We start with an 84-residue minibinder that lays its first helix across large ribosomal subunit protein bL28 from Methylocella silvestris. Every structure and every change in binding that follows comes from calculation, and none from experiment.

The target sequence is MSRRCDLTGKAVQTGNLVSHSNHKTRTRFLPNLCNVTLISDVLQRKVRFRVAVAALRSVEHRGGLDAFLAKADDAELSLGARAIKREILKKQAAAS

The starting binder is NGEEEELERREVMEIAGIFNIAMRFLERWVKRKRVSKERARELMEKNAREMIRGYIESGYSPRVIAGARREIRRAIQRRLERYQ

Co-folded model of the target and the binder:
């Protein structure tokens, strides 16, 4: 059973980097999911996500959760993240 | 060996860096909502526990986990010291 990032859909595990006994000194190959609280300024809410490190950096780079979700591919979002994206877009459309 | 120690230090600092990114988002929230210092501490510590649990489940060494806990505790303390 694989775990996937809520915001990018990427799996934690890379199978081709799993253990060769003669490579004990190589870097650890298991990427990490972390639970973080992110903020939607549009919704004025905190929202908790389980995300890969790269996704967290991307959210920061794009200027926050709202901007990230607005351009995110729905297929890569978890059900919870997709619901938040829909709320954000709905609220933004109502304000225009 | 020296390569393993360097790798472990880099892992500790990476974990601490990720935690600090998460805390920048959380700090915006707690300040905007005027959350008490005690509640802010609880939220930061909860985030820390959840993050560390994920690294333990991913198989990071006890030495890396211990180092990450130290750096995270220091990061929380610094943020609370400047919390009004």
């Amino acid at each position: 059973m694989s775990r996937r990032c809520d915001l990018t859909g990427k799996a934690v595990q890379t199978g081709n980097l799993v253990s060769h006994s003669n490579h004990k000194t190589r870097t650890r190959f298991l990427p990490n999911l972390c639970n973080v609280t992110l903020i939607s300024d549009v919704l004025q809410r905190k929202v908790r996500f389980r995300v890969a490190v790269a996704a967290l950096r991307s959210v920061e780079h794009r200027g926050g959760l709202d901007a990230f979700l607005a351009k995110a591919d729905d297929a890569e979002l978890s059900l919870g993240a997709r619901a938040i994206k829909r709320e954000i877009l709905k609220k933004q459309a109502a304000a225009s | 060996n020296g390569e393993e120690e360097e790798l472990e230090r880099r892992e500790v600092m990476e974990i601490a860096g990720i935690f600090n990114i998460a805390m920048r988002f959380l700090e915006r929230w707690v300040k905007r909502k005027r959350v008490s210092k005690e509640r802010a501490r609880e939220l930061m510590e909860k985030n820390a526990r959840e993050m560390i649990r994920g690294y333990i489940e991913s198989g990071y060494s006890p030495r890396v986990i211990a180092g990450a806990r130290r750096e995270i505790r220091r990061a929380i303390q610094r943020r609370l010291e400047r919390y009004q």

In the middle of that helix, the binder's Ile18, Ile21, Ala22 and Phe25 meet a largely hydrophobic surface that includes the target's Val36, Leu38, Val53, Leu56 and Val59. Farther along, binder Trp29 rests against target Ile39. Salt bridges flank this core, joining binder Glu11 to target Arg28, binder Arg24 to target Glu60, and binder Arg28 and Arg32 to target Asp41. From the second helix, Glu50 touches target Asn35. This design is our first baseline, and each step is compared with the best design up to that point.

The first step is W29Y, on the first helix, and predicted affinity stays about the same. The tryptophan lies against target Ile39, Gln44, Arg45 and Lys46. The smaller tyrosine keeps Ile39 and Lys46 and adds a hydrogen bond to the lysine as the binder shifts. Gains may offset losses here, and we keep Trp29.

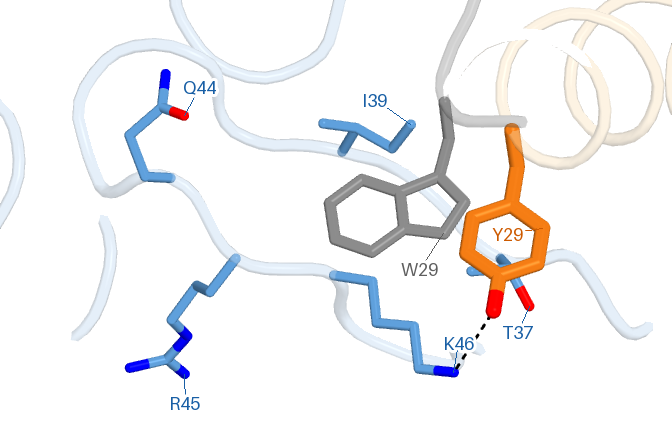
W29Y is shown with the old side chain in gray, the new one in orange, and target residues including Ile39 and Lys46 in blue. In every panel, a dashed line is a polar contact in that particular model; the description keeps to bonds found in a majority of the models.

With E14Q, earlier in the same helix, predicted affinity decreases. Binder Glu14 has no consistent partner on the target, and glutamine removes its charge while preserving its size. The mutant cannot be placed reliably, so the contacts offer no explanation, and we drop the mutation.

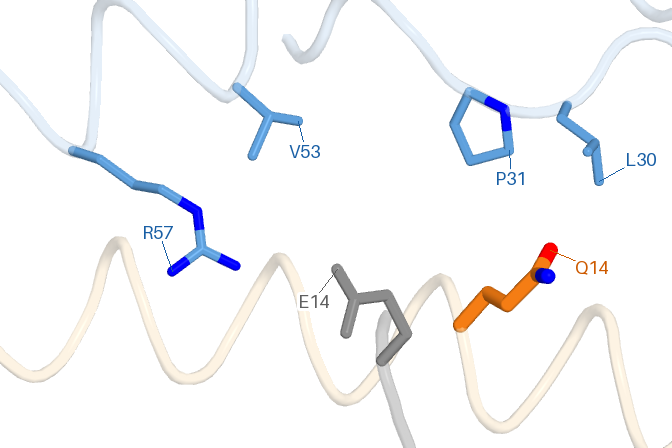
E14Q is shown with target Leu30, Pro31, Val53 and Arg57.

E14R reverses the charge at that position, and predicted affinity probably decreases. Again there is no trustworthy model of the complex. An extra positive charge might be unwelcome near so basic a target, but that is conjecture. Glu14 stays.

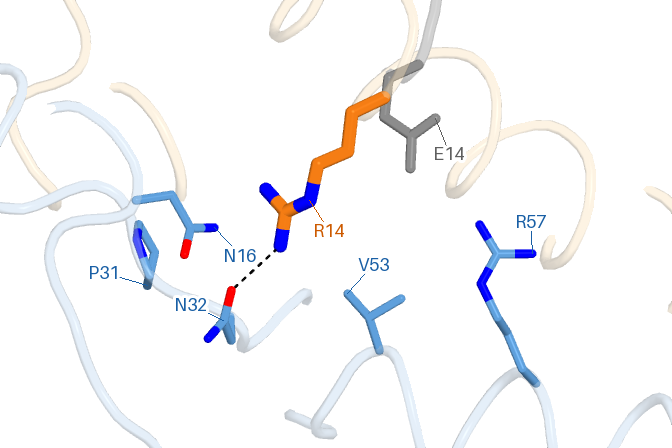
E14R appears with target Asn16, Pro31, Asn32, Val53 and Arg57.

Next comes S61Q, in the loop after the second helix, where the result is a likely decrease in predicted affinity. The serine only grazes target Arg28, and the glutamine variant has no dependable placement, leaving the cause open. The baseline is unchanged.

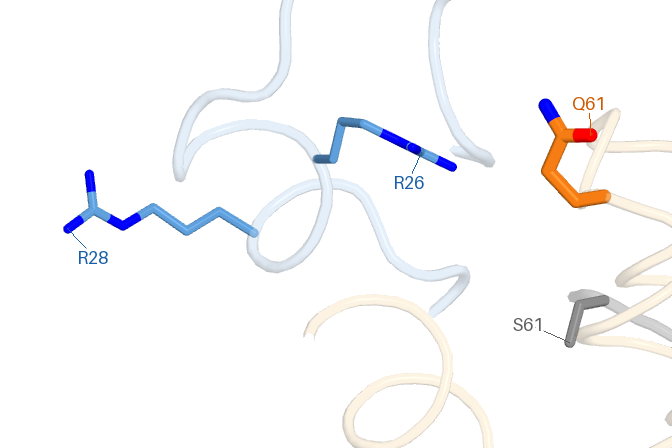
S61Q is drawn with target Arg26 and Arg28.

Now we pair E11L on the first helix with S58A on the second, and predicted affinity holds roughly level. Leu11 trades the salt bridge to target Arg28 for packing against Phe29. Ser58 had skimmed target Pro31 and Asn32, whereas Ala58 hydrogen-bonds through its backbone to Asn16. The binder moves, and its Glu4 takes over target Arg28, which may compensate for the lost bridge. The pair is set aside.

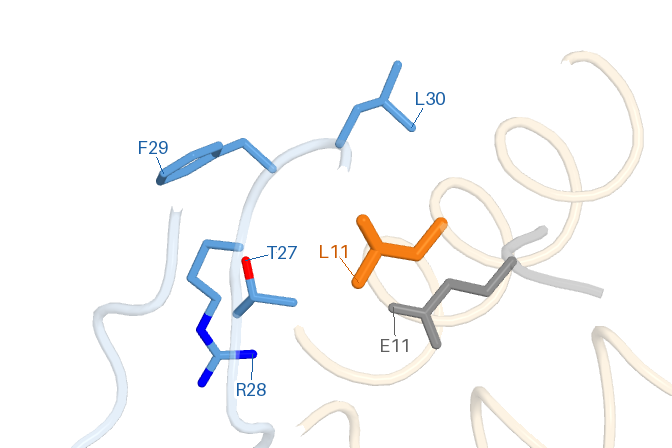
E11L is shown with target Thr27, Arg28, Phe29 and Leu30.

Combining W29Y with the loop mutation Y60H makes little difference to predicted affinity. In the baseline, Trp29 packs around target Ile39, while Tyr60 makes only glancing contact with target Arg28 and Leu30. Where the new side chains sit is uncertain, so we cannot say what replaces those contacts. Neither is kept.

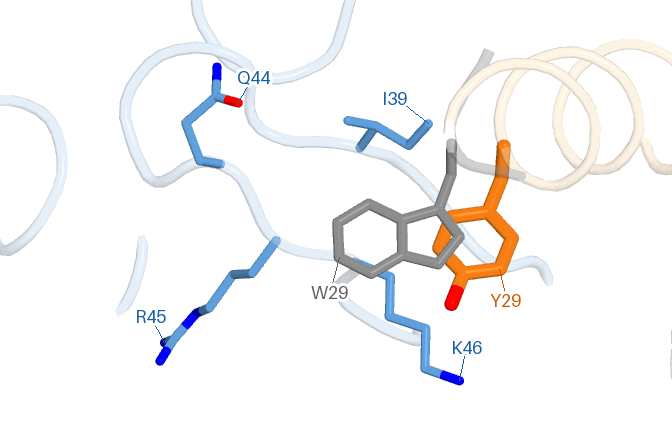
W29Y appears with target Ile39, Gln44, Arg45 and Lys46.

W29Y together with S58E also leaves predicted affinity about where it was. Of the tryptophan's partners, Tyr29 retains just target Ile39. Glu58, replacing a marginal serine contact, forms salt bridges with target Arg3 and Arg50. But the binder shifts, its Ala22 leaving target Val36 and its Phe25 leaving Leu56. The charge pairs seem to come at the expense of packing, and the baseline stands.

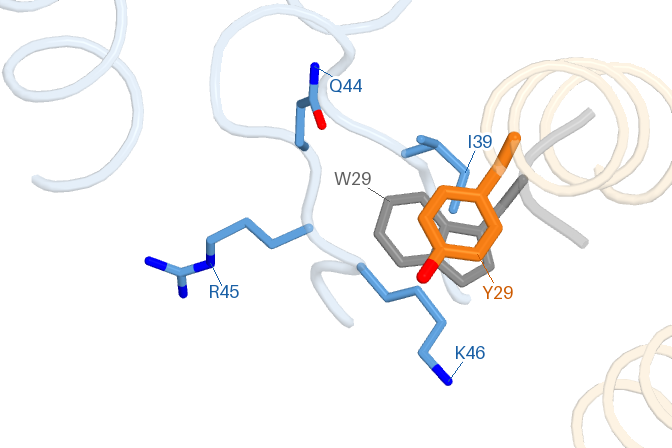
W29Y, from the pairing with S58E, is drawn with target Ile39, Gln44, Arg45 and Lys46.

Near the start of the first helix we try L7E, and predicted affinity is essentially unchanged. The leucine brushes target Arg26, Thr27 and Arg28, and the glutamate settles against Arg26. In the altered pose, binder Glu4 and Glu8 pair with target Lys24 and Arg26, respectively, while binder Phe25 loses target Leu56. This looks like another even trade, and Leu7 remains.

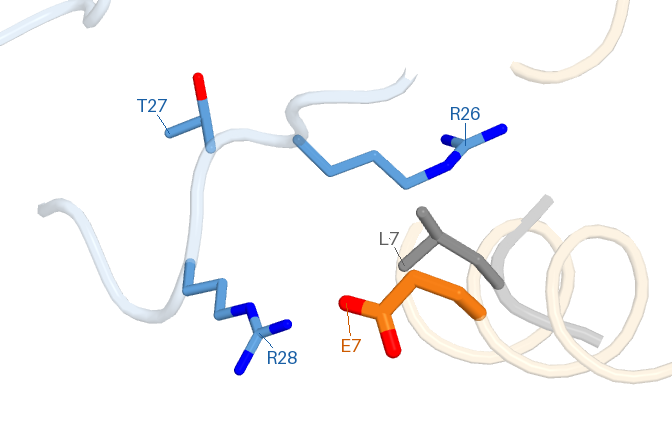
L7E is shown with target Arg26, Thr27 and Arg28.

The next step combines E11L with Y60V, and predicted affinity increases greatly. Leu11 gives up the salt bridge to target Arg28 and nestles against Thr27, Phe29 and Leu30. Val60, like the tyrosine before it, touches the target only lightly. As the binder repositions, its Glu14 and Ile15 close onto target Leu30 and its Leu26 reaches Ile39, although Phe25 parts from target Leu56 and Trp29 from target Lys46.

Plausibly, leucine suits the nonpolar side chains of this target loop, and a smaller residue at binder position 60 gives it room to settle. But remember that E11L with S58A changed little, and Y60V is untested alone. The credit belongs to the pair, which becomes the new baseline.

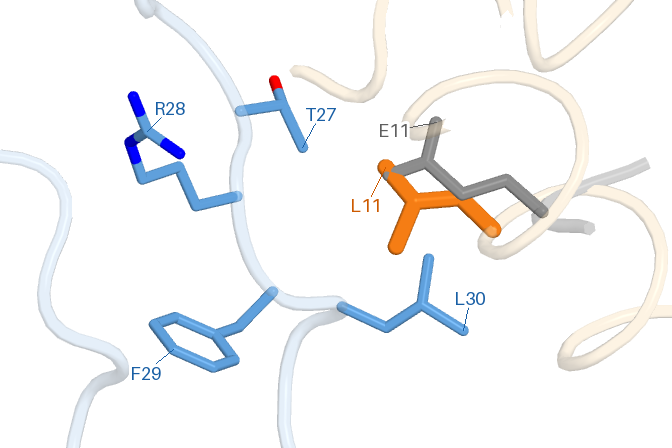
E11L, from the pairing with Y60V, appears with target Thr27, Arg28, Phe29 and Leu30.

On that background, Y55W in the second helix decreases predicted affinity. The tyrosine rests on target Pro31, and tryptophan extends the contact to Leu33 and Cys34. Meanwhile, binder Ile18 loses target Cys34, Leu26 loses target Ile39, and Leu43 loses target Lys46. The larger ring may win its own contacts by displacing more useful ones, so we keep Tyr55.

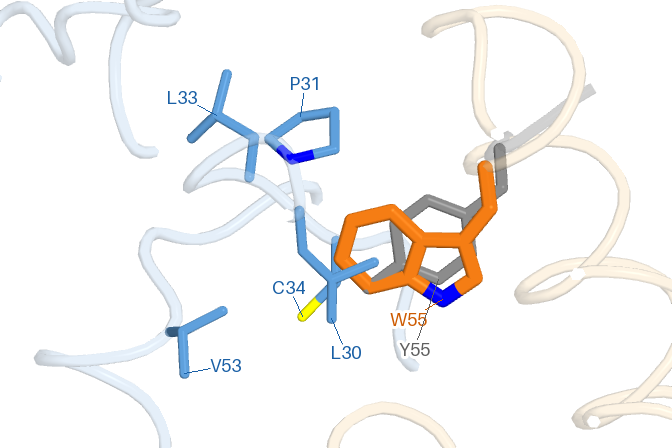
Y55W is drawn with target residues including Pro31, Leu33 and Cys34.

Also on the second helix is K46E, and here predicted affinity increases. The binder's lysine has no lasting contact with the target. Glutamate forms salt bridges with the target's own Lys46 and with Arg48, both on a strand. Putting a negative charge in place of a positive one beside this basic patch is the likely benefit, and Glu46 joins the baseline.

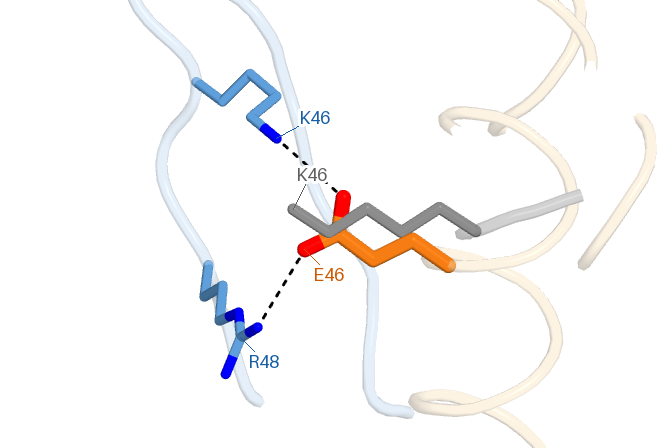
The binder's K46E is shown with the target's Lys46 and Arg48.

Back on the first helix, R28Y has no clear effect on predicted affinity. In this baseline the arginine just reaches target Gly63, and the tyrosine has a similarly faint contact with Asp41. Elsewhere, binder Glu57 gains a salt bridge to target Arg50, but target Arg48 loses its bridge to binder Glu46 and finds binder Arg53 nearby. These changes may cancel, and the arginine stays.

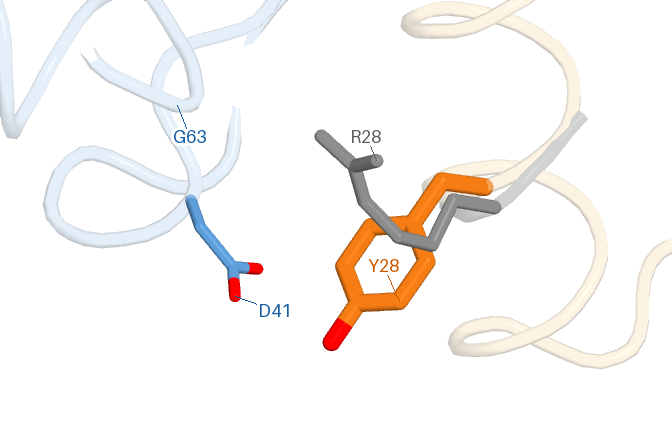
R28Y appears with target Asp41 and Gly63.

We then make L26M in the first helix and G59H in the loop, and predicted affinity is much the same. Methionine leans on target Ile39 just as leucine does. His59 lies against target Arg26, replacing the glycine's backbone hydrogen bond to Thr27. Binder Glu4 gains a bridge to target Arg28, while binder Ser58 loses its hydrogen bond to Arg50. With no apparent net gain, neither mutation goes forward.

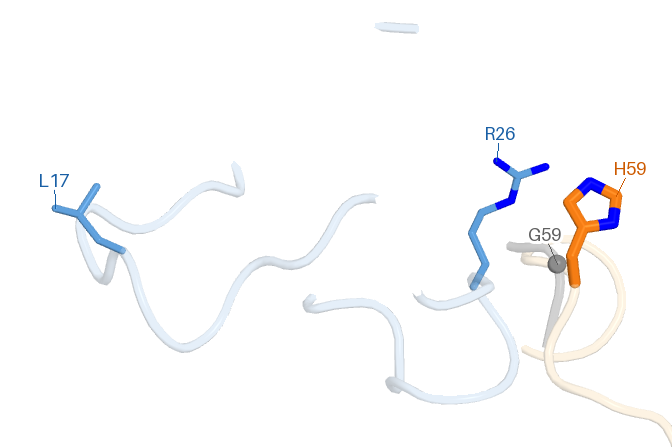
G59H is drawn with target Leu17 and Arg26.

F25L, in the middle of the first helix, brings a large increase in predicted affinity. Phenylalanine contacts target Val59, Glu60 and Gly64, whereas leucine keeps Val59 and Glu60 and adds nothing new. The contacts alone do not explain so large an effect. Perhaps the smaller, branched side chain fits against this target helix more comfortably than a rigid ring. Leu25 enters the baseline.

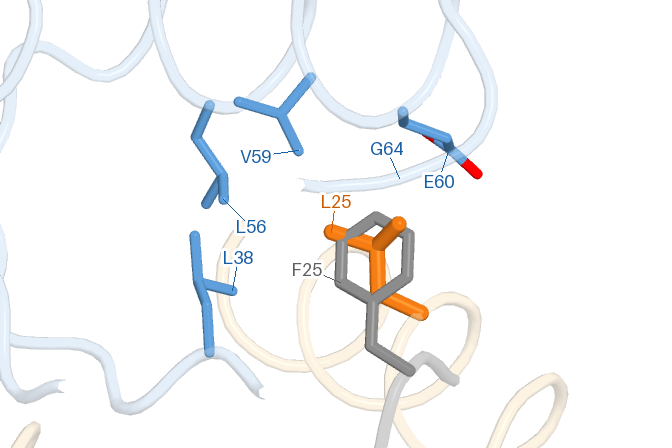
F25L is shown with target Leu38, Leu56, Val59, Glu60 and Gly64.

With E14I, predicted affinity scarcely moves. By now the binder's glutamate lies against target Leu30, and isoleucine does the same. A nonpolar partner should suit that leucine, but binder Leu11 loses target Phe29 and Leu25 loses target Glu60, possibly erasing any benefit. We retain Glu14, although its charge appears dispensable in this setting.

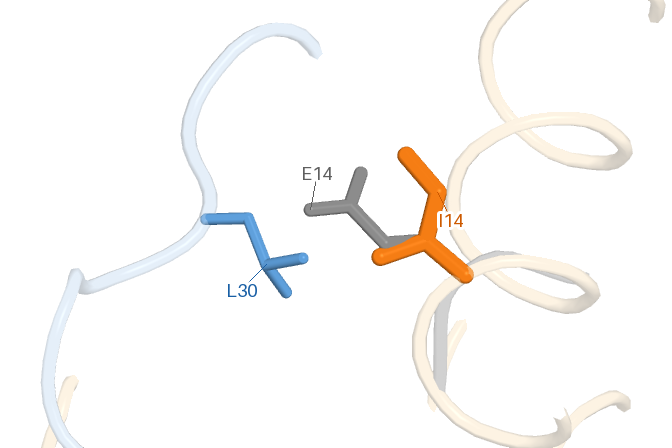
E14I appears with target Leu30.

In the loop, V60S yields about the same predicted affinity. Valine sits against target Pro31, which serine hardly reaches, while binder Glu3 picks up contacts with target His23 and Arg26. Either the valine's packing matters little or those contacts make up for it. Val60 stays.

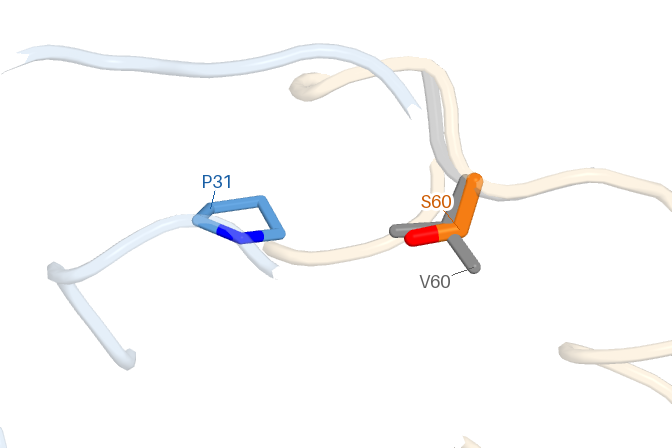
V60S is shown with target Pro31, with the old binder laid onto the new pose.

The best design overall therefore carries E11L, F25L, K46E and Y60V. Its predicted affinity is far above that of the start, and its interface is modelled with confidence.

Its sequence is NGEEEELERRLVMEIAGIFNIAMRLLERWVKRKRVSKERARELMEENAREMIRGYIESGVSPRVIAGARREIRRAIQRRLERYQ

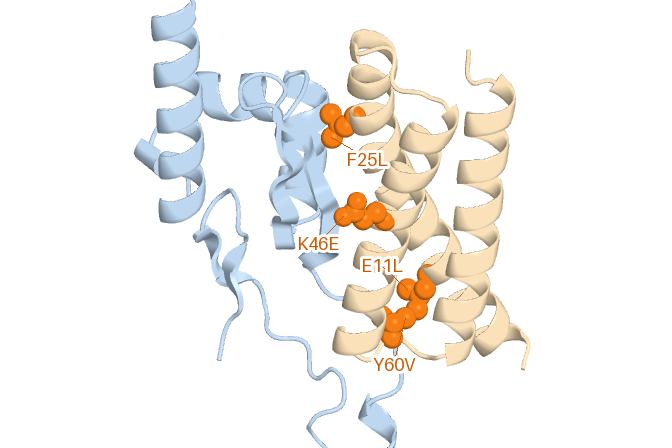
The whole final complex shows the target in pale blue and the binder in pale orange, with side chains that differ from the start as orange spheres.

So what does this target want from a binder? The predictions favor a long, hydrophobic helical face. Binder Leu11 and Ile15 cover the target loop around Leu30, Ile18 meets target Cys34 and Val53, and Ile21 and Leu25 follow the target helix from Leu56 to Glu60. At binder position 25, leucine is strongly preferred to phenylalanine. Leucine at 11 is favored in company with valine at 60, where serine later serves about as well.

Around that face, the predictions favor complementary charges. Glutamate at binder position 46 answers target Lys46 and Arg48, binder Arg24 pairs with target Glu60, and binder Arg32 and Lys33 pair with target Asp41. Aromatic side chains complete the interface, with binder Trp29 on target Ile39 and binder Tyr55 on target Pro31.

On the binder, the predictions argue against tryptophan at 55 and, in the starting background, against glutamine at 14 and probably arginine at 14 or glutamine at 61. They also give little reward for extra salt bridges that come with a loss of central packing. What they favor is nonpolar side chains sized to fit, with opposite charges added where that fit is left undisturbed.